# Designing a minibinder for a luciferase-like domain

The binder covers a largely hydrophobic surface of helices and exposed strand edges on a luciferase-like domain-containing protein from the Terrabacteria group. The 63-residue starting design lays one helix and two strands against it. All structures and binding changes here are computed, not measured in the lab.

Target: MNVYWMWYLWGGLQSITQLEHRKFQMKYGVVMRTDIDLRTLPTLAYETEQAGWDGFFIWDGFLGPNPAVLLATVAMQTHRIRFGTMLTPPSRRRPWDLASEAATLDQLSNGRVILPFGLGAAEDLGFASVGEVTDRKLRAQLLDESIDILRGLWRGTPLTFDGNHYHIHGATLSVTPVQSPSIPIWVVGAWSREKSMRRVLRCDGIIPTKMTPDGSVGAC

Starting binder: MTPEELYEKQEEKYKKNKKPIEEIEKRLKENFKVEKINVSPWFEIDKEDNDVDLFLFVDVKEK

Predicted starting complex, target first:
Amino acid sequence: MNVYWMWYLWGGLQSITQLEHRKFQMKYGVVMRTDIDLRTLPTLAYETEQAGWDGFFIWDGFLGPNPAVLLATVAMQTHRIRFGTMLTPPSRRRPWDLASEAATLDQLSNGRVILPFGLGAAEDLGFASVGEVTDRKLRAQLLDESIDILRGLWRGTPLTFDGNHYHIHGATLSVTPVQSPSIPIWVVGAWSREKSMRRVLRCDGIIPTKMTPDGSVGAC
Amino acid sequence: MTPEELYEKQEEKYKKNKKPIEEIEKRLKENFKVEKINVSPWFEIDKEDNDVDLFLFVDVKEK
Repeated sequence: MNVYWMWYLWGGLQSITQLEHRKFQMKYGVVMRTDIDLRTLPTLAYETEQAGWDGFFIWDGFLGPNPAVLLATVAMQTHRIRFGTMLTPPSRRRPWDLASEAATLDQLSNGRVILPFGLGAAEDLGFASVGEVTDRKLRAQLLDESIDILRGLWRGTPLTFDGNHYHIHGATLSVTPVQSPSIPIWVVGAWSREKSMRRVLRCDGIIPTKMTPDGSVGAC
Repeated sequence: MTPEELYEKQEEKYKKNKKPIEEIEKRLKENFKVEKINVSPWFEIDKEDNDVDLFLFVDVKEK
């Protein structure tokens, strides 16, 4: 794995930000691909942190390396950098499993995990190959319910939730986040879409999707 | 905050920080053999101050 570009860019980023520090208030994150020797990932996370970056994010690829297991190694090898996936579609996860997983990572890292959520690629044939949900509207509904369930479980008190898809009766999560007020949830947002923007305003960050002239969103 | 206010804050922060974004893409293309580069602005929402903070994500695939 070649880490030279991360260190090279940091020298330039410091020059730009230091010269106009008060005018350019932004954070910098690396998106790390996981088609690498997985044993190098904790070292790459350490190097990214030492180079001065603010975030270390890995792909959550369907049928790929397990991101929670990888991020546990990141949590233990770093001390300042924030981390998460880029991006997790909650429609292919059980919300209670995701809630437990994220809270565990948050405790292991002393409050550095971020949960960026999206719907996944519409043309990802891997979803259909195992019977995962492919319909975009259904995936959006599952995303919305998952956000509510995650936040409910993270309170650490019994959750009763009766949605269109998930039905929970008095479930209590035994591991809770250490971040205050909670683990940040970032979501993909399309500015011209009312439902998308209502979701963004319920969350802690936005990943903007550009709209084409015909009203479609661009692929990442 | 309203959707319109969030959009205005987002655009304001993007325009203010456009220089570093453009320079990152330029430097990578000039100095490395890249197959793909994606430099994406994301925004954290500060609900207490009704403001956003820019988080720039860099994804590089070398040839």

Edited residues belong to the binder, and those they touch belong to the target. Each variant is compared with the running best, initially the starting design.

## 1. F32I+L54Q+D59V+K61Y

Problem: F32 touches target Y4, W5 and Y8, L54 touches M26, and D59 and K61 meet R33. Does F32I+L54Q+D59V+K61Y strengthen predicted binding?

Solution: No, predicted binding gets much weaker, with no reliable pose. Losing hydrophobic packing and D59's salt bridge together may be responsible.

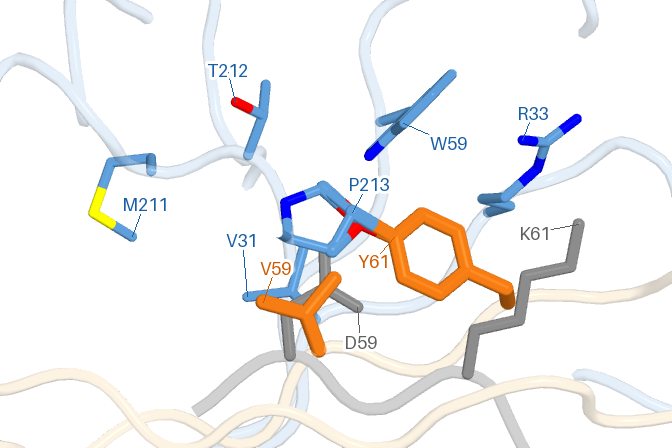
D59V and K61Y near target V31 and R33, with old side chains gray, new ones orange and target residues blue. Each close-up shows one of several predicted models, with close polar atoms joined by dashes; the description keeps to bonds found in a majority of the models.

## 2. R27Q+L56F+D59A

Problem: R27 touches target Y8, strand residue L56 touches M26 and Y28, and D59 pairs with R33. True or false: R27Q+L56F+D59A would favor predicted binding.

Solution: False; it is predicted to disfavor binding strongly, and placement becomes uncertain. Phenylalanine may fit poorly at 56.

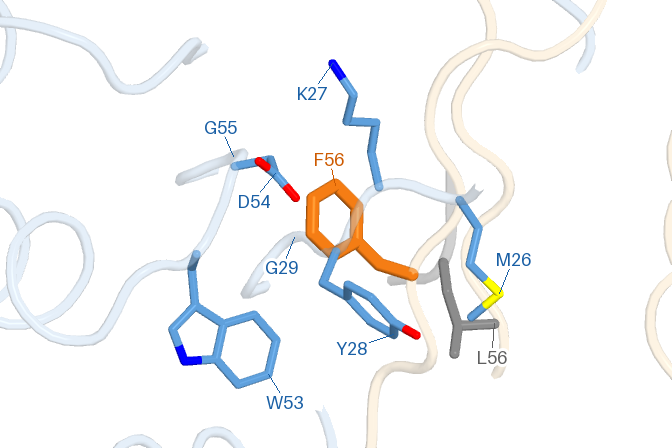
L56F, laid onto the earlier pose, near target M26 and Y28.

## 3. E44W+L56F+D59S

Problem: E44 and D59 form salt bridges with target R82 and R33, while L56 lies against Y28. What happens to predicted binding with E44W+L56F+D59S?

Solution: It likely drops sharply, leaving no dependable pose. Both salt bridges become impossible, though the recurring L56F is also suspect.

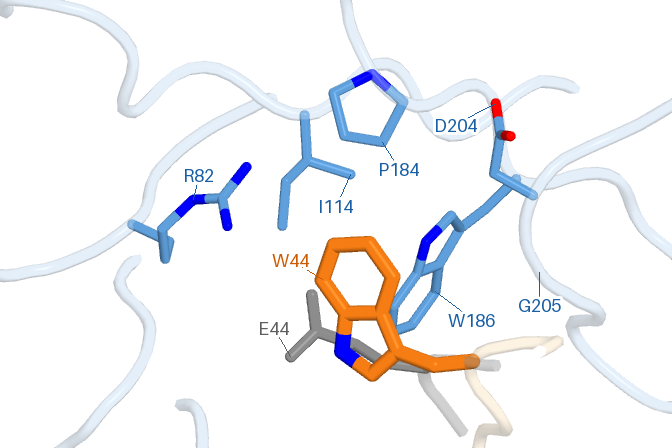
E44W near target R82 and W186.

## 4. L6Y+I24F+E44W

Problem: L6 touches target W191, M197 and L201, I24 touches L9, L13 and Y28, and E44 pairs with R82. Please excuse the basic question, but what does L6Y+I24F+E44W do to predicted affinity?

Solution: It greatly reduces predicted affinity, and no convincing complex emerges. Three larger aromatic side chains may overcrowd the interface.

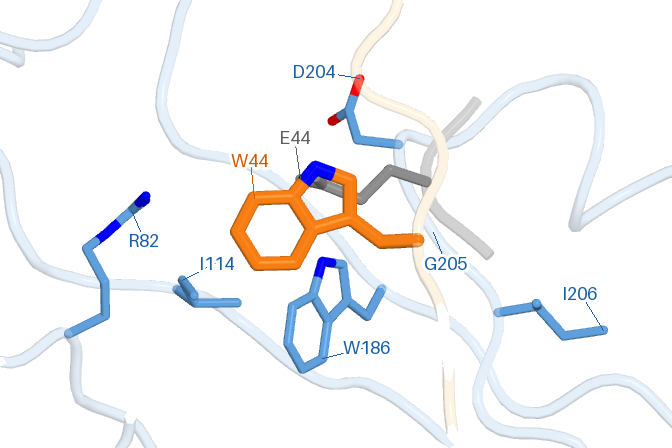
E44W near target R82, I114 and W186.

## 5. Q10L+F32L+V60I

Problem: Q10 hydrogen-bonds to target W191, while F32 and V60 both touch W5. Does Q10L+F32L+V60I strengthen predicted binding?

Solution: Yes, predicted binding strengthens, making this the running best. L10 touches target W191, M197 and I206, L32 keeps Y8, and I60 has no stable partner. Leucine plausibly suits the hydrophobic patch at 10, though no edit is tested alone.

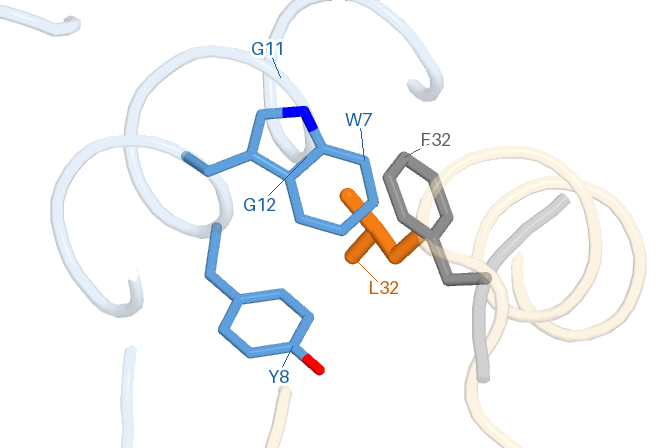
F32L near target W7 and Y8, with the old binder laid onto the new pose.

## 6. M1Y+E23F+D59Y

Problem: M1 touches target L201, E23 has no regular partner, and D59 now touches only V31. True or false: M1Y+E23F+D59Y would favor predicted binding.

Solution: False; predicted binding suffers greatly. The tyrosines keep the old partners and F23 reaches target F24, so the contacts leave the drop unexplained.

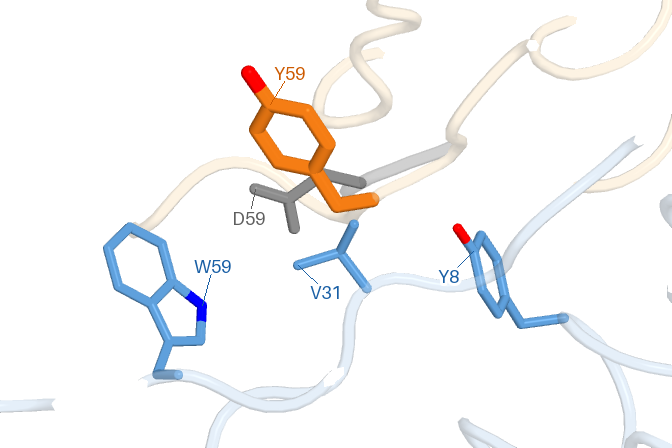
D59Y near target Y8, V31 and W59.

## 7. W42I+I45L+F55W

Problem: W42 lies among target M86, L87, P116, W186 and I207, I45 touches V200, and F55 touches K27, D54 and W186. What happens to predicted binding with W42I+I45L+F55W?

Solution: It likely goes up, and all three edits join the running best. I42 keeps target M86, W186 and I207, L45 adds L201, and W55 adds Y28, G29, G55 and R82. Redistributing bulk may seat the strands better.

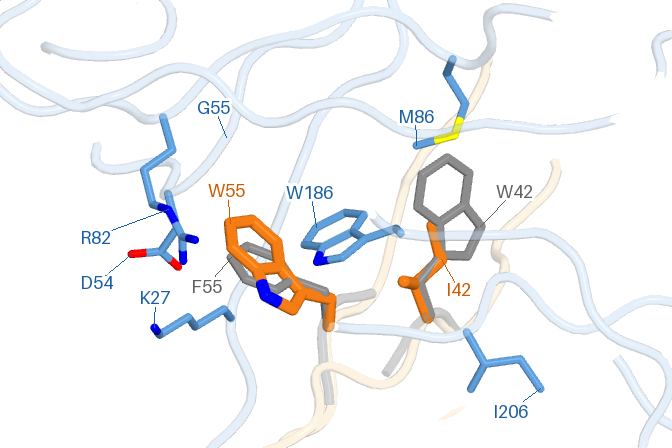
F55W and W42I near target K27, R82, M86 and W186.

## 8. P3I+E11K+I24V+L56V

Problem: P3 touches target E194, R198 and L201, E11 touches W191, I24 touches I16 and M26, and L56 touches M26 and Y28. What does P3I+E11K+I24V+L56V do to predicted affinity?

Solution: It reduces predicted affinity sharply. V56 keeps its partners, but I3 loses target E194, and K11 and V24 only graze the surface. Looser helix packing may be the cause.

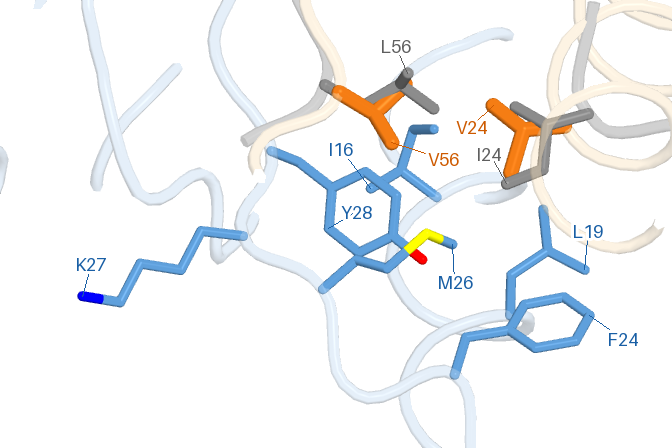
L56V and I24V near target I16, M26 and Y28.

## 9. L28V+L54F+L56N

Problem: L28 touches target G12 and I16, while L54 and L56 share M26. Does L28V+L54F+L56N strengthen predicted binding?

Solution: No, predicted binding gets far weaker. The strand's backbone hydrogen bonds survive, but V28 loses target G12 and N56 loses M26. Polar asparagine probably suits this hydrophobic spot poorly.

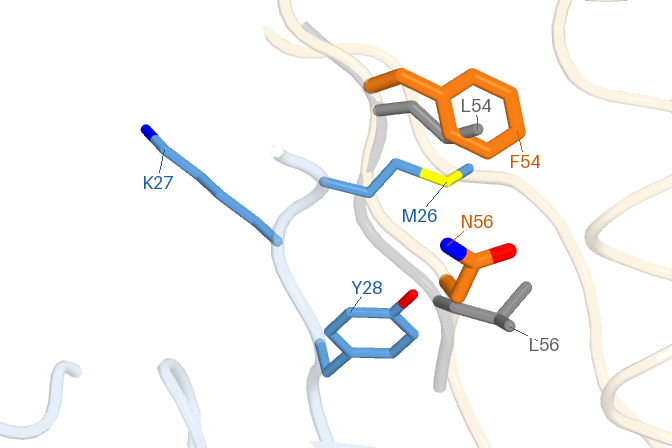
L56N and L54F near target M26, K27 and Y28.

## 10. P3W+I21L+F43L

Problem: P3 rests against the target helix carrying R198, I21 grazes M26, and F43 touches W191, I206 and P208. True or false: P3W+I21L+F43L would favor predicted binding.

Solution: False; it is predicted to disfavor binding heavily. The pose shifts, W3 and L21 find new partners, and L43 loses target W191 and P208. The phenyl ring may help anchor the binder.

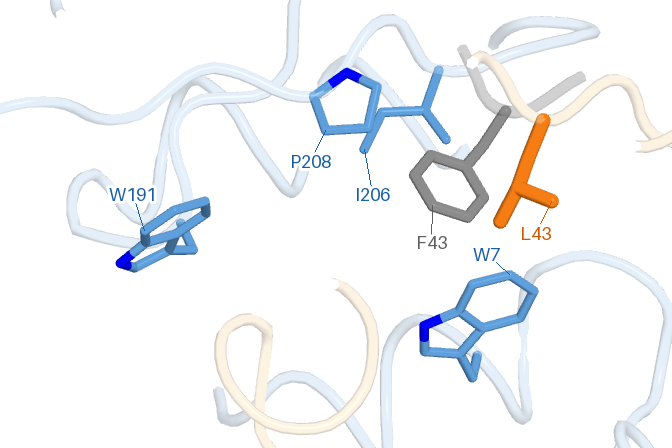
F43L near target W191, I206 and P208.

## 11. Y7A+P20F+N31E+V34T

Problem: Y7 touches target W191, P20 touches F24, N31 hydrogen-bonds to S15, and V34 touches Y8. What happens to predicted binding with Y7A+P20F+N31E+V34T?

Solution: It likely goes up, giving a new running best. A7 touches target W191 and M197, F20 meets M26, E31 hydrogen-bonds to Y8 through backbone, and T34 grazes W5. Small alanine and the removal of a mid-helix proline may help the helix settle.

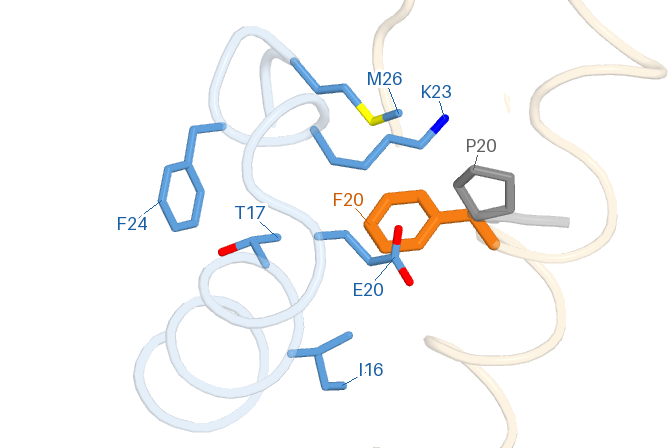
P20F near target F24 and M26.

## 12. Y14H+P41G+L45F

Problem: Y14 touches target W191, P41 grazes P208, and L45 touches V200 and L201. What does Y14H+P41G+L45F do to predicted affinity?

Solution: It reduces predicted affinity. H14 and G41 keep their partners, while F45 trades target L201 for C203 and I206. The ring may fit awkwardly, or glycine may loosen the strand.

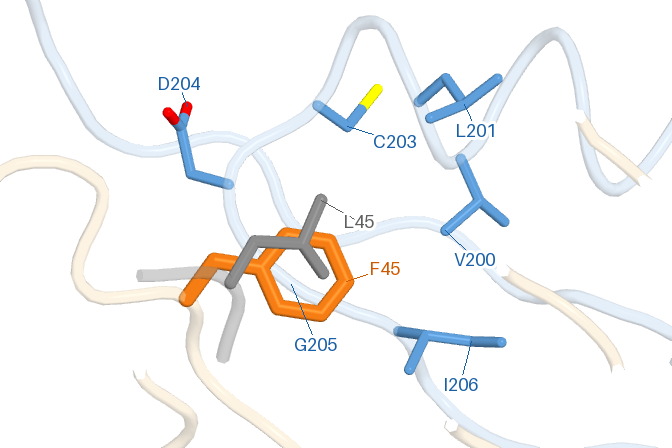
L45F near target V200, L201 and I206.

## 13. N17H+F20I+R27Y

Problem: N17 grazes target M26, F20 rests on it, and R27 touches I16. Does N17H+F20I+R27Y strengthen predicted binding?

Solution: No, predicted binding stays about the same, so the running best stands. H17 and I20 move to target F24, and Y27 adds G12. This stretch of helix seems tolerant.

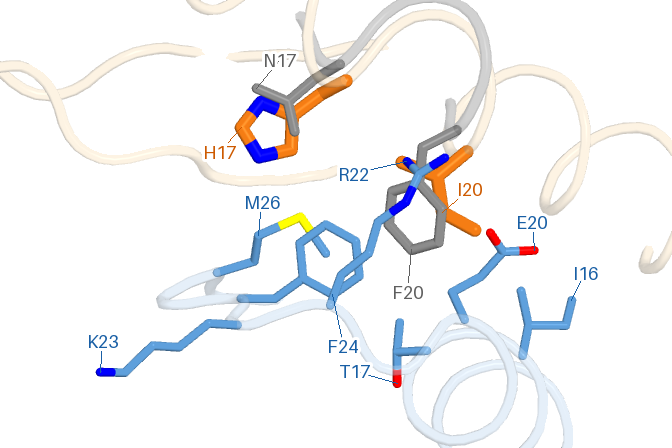
F20I and N17H near target E20, F24 and M26.

## 14. F20G+L45V+F57I+E62V

Problem: F20 touches target M26, L45 touches V200 and L201, F57 touches V31, M86 and W186 among others, and E62 grazes R33. True or false: F20G+L45V+F57I+E62V would favor predicted binding.

Solution: False; predicted binding is essentially unaffected, and the edits are not kept. Much packing disappears, with I57 retaining only target G29. Binder D59's restored salt bridge to target R33 may compensate.

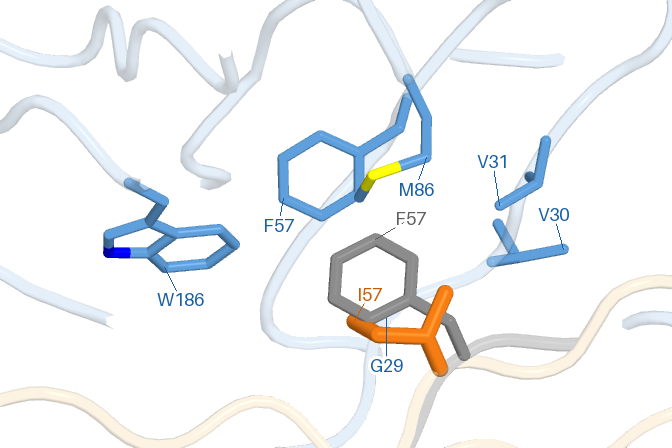
F57I near target G29, V31, M86 and W186.

## 15. R27E+W55F+I60L

Problem: R27 touches target I16, W55 spans K27 to R82 and W186, and I60 now touches M1, W5 and L9. What happens to predicted binding with R27E+W55F+I60L?

Solution: It likely stays put, as does the running best. E27 keeps target I16, L60 keeps M1, and F55 retains most partners, suggesting that either aromatic serves at 55.

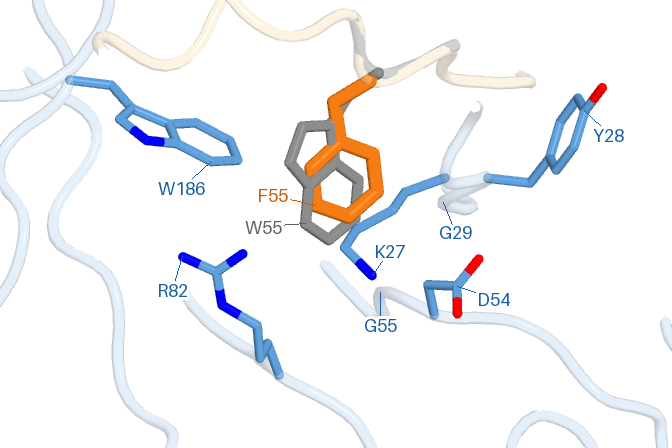
W55F near target K27, R82 and W186.

## 16. L6V+I24T+E44Q+K47D

Problem: L6 touches target M197, V200 and L201, I24 touches I16, E44 pairs with K27, and K47 hydrogen-bonds to the L201 and C203 backbone. What does L6V+I24T+E44Q+K47D do to predicted affinity?

Solution: It reduces predicted affinity. T24 keeps target I16, but V6 loses V200, Q44 loses the salt bridge, and D47 loses its hydrogen bonds. These losses probably add up.

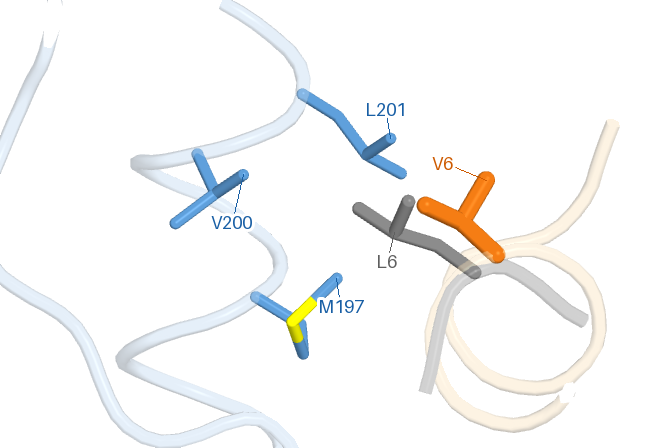
L6V near target M197, V200 and L201.

## 17. F20W+F43K+E62T

Problem: F20 touches target M26, F43 touches W191, I206 and P208, and E62 grazes R33. Does F20W+F43K+E62T strengthen predicted binding?

Solution: No, predicted binding gets much weaker. W20 adds target L19 and T62 touches R33, but K43 keeps only its backbone hydrogen bond. A charge replacing the ring in this hydrophobic site is the likeliest cause.

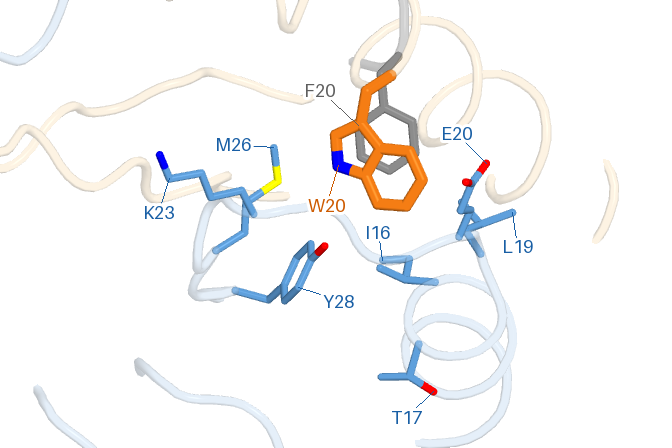
F20W near target L19 and M26.

## What this target wants

The best design is variant 11, which also carries the edits of variants 5 and 7. Its modelled interface is confident, and its predicted binding far exceeds the start's.

Final binder: MTPEELAEKLEEKYKKNKKFIEEIEKRLKEELKTEKINVSPIFELDKEDNDVDLWLFVDIKEK

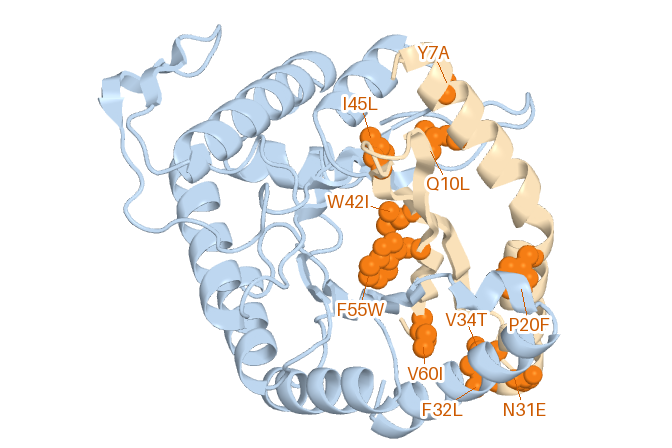
The final complex, with the target pale blue, the binder pale orange and side chains changed from the start as orange spheres.

The predictions favor two binder strands hydrogen-bonded to the target's backbone: positions 43 and 45 to I206 and D204, and 54, 56 and 58 to K27, G29 and V31. They favor phenylalanine at 43, an aromatic at 55, leucine at 56, and aliphatic side chains at 42 and 45. On the helix, leucines at 6 and 10 and alanine at 7 cover the target's W191 to L201 patch, while I24, L28 and L32 cover its W5 to I16 helix. Binder E44 and K47 supply polar contacts, and positions 20 and 27 look tolerant.

The predictions discourage replacing binder L6, I24, F43, E44, L56 or D59, especially with polar groups at hydrophobic sites or bulky rings. Because edits always come in groups, each single-position preference remains an inference.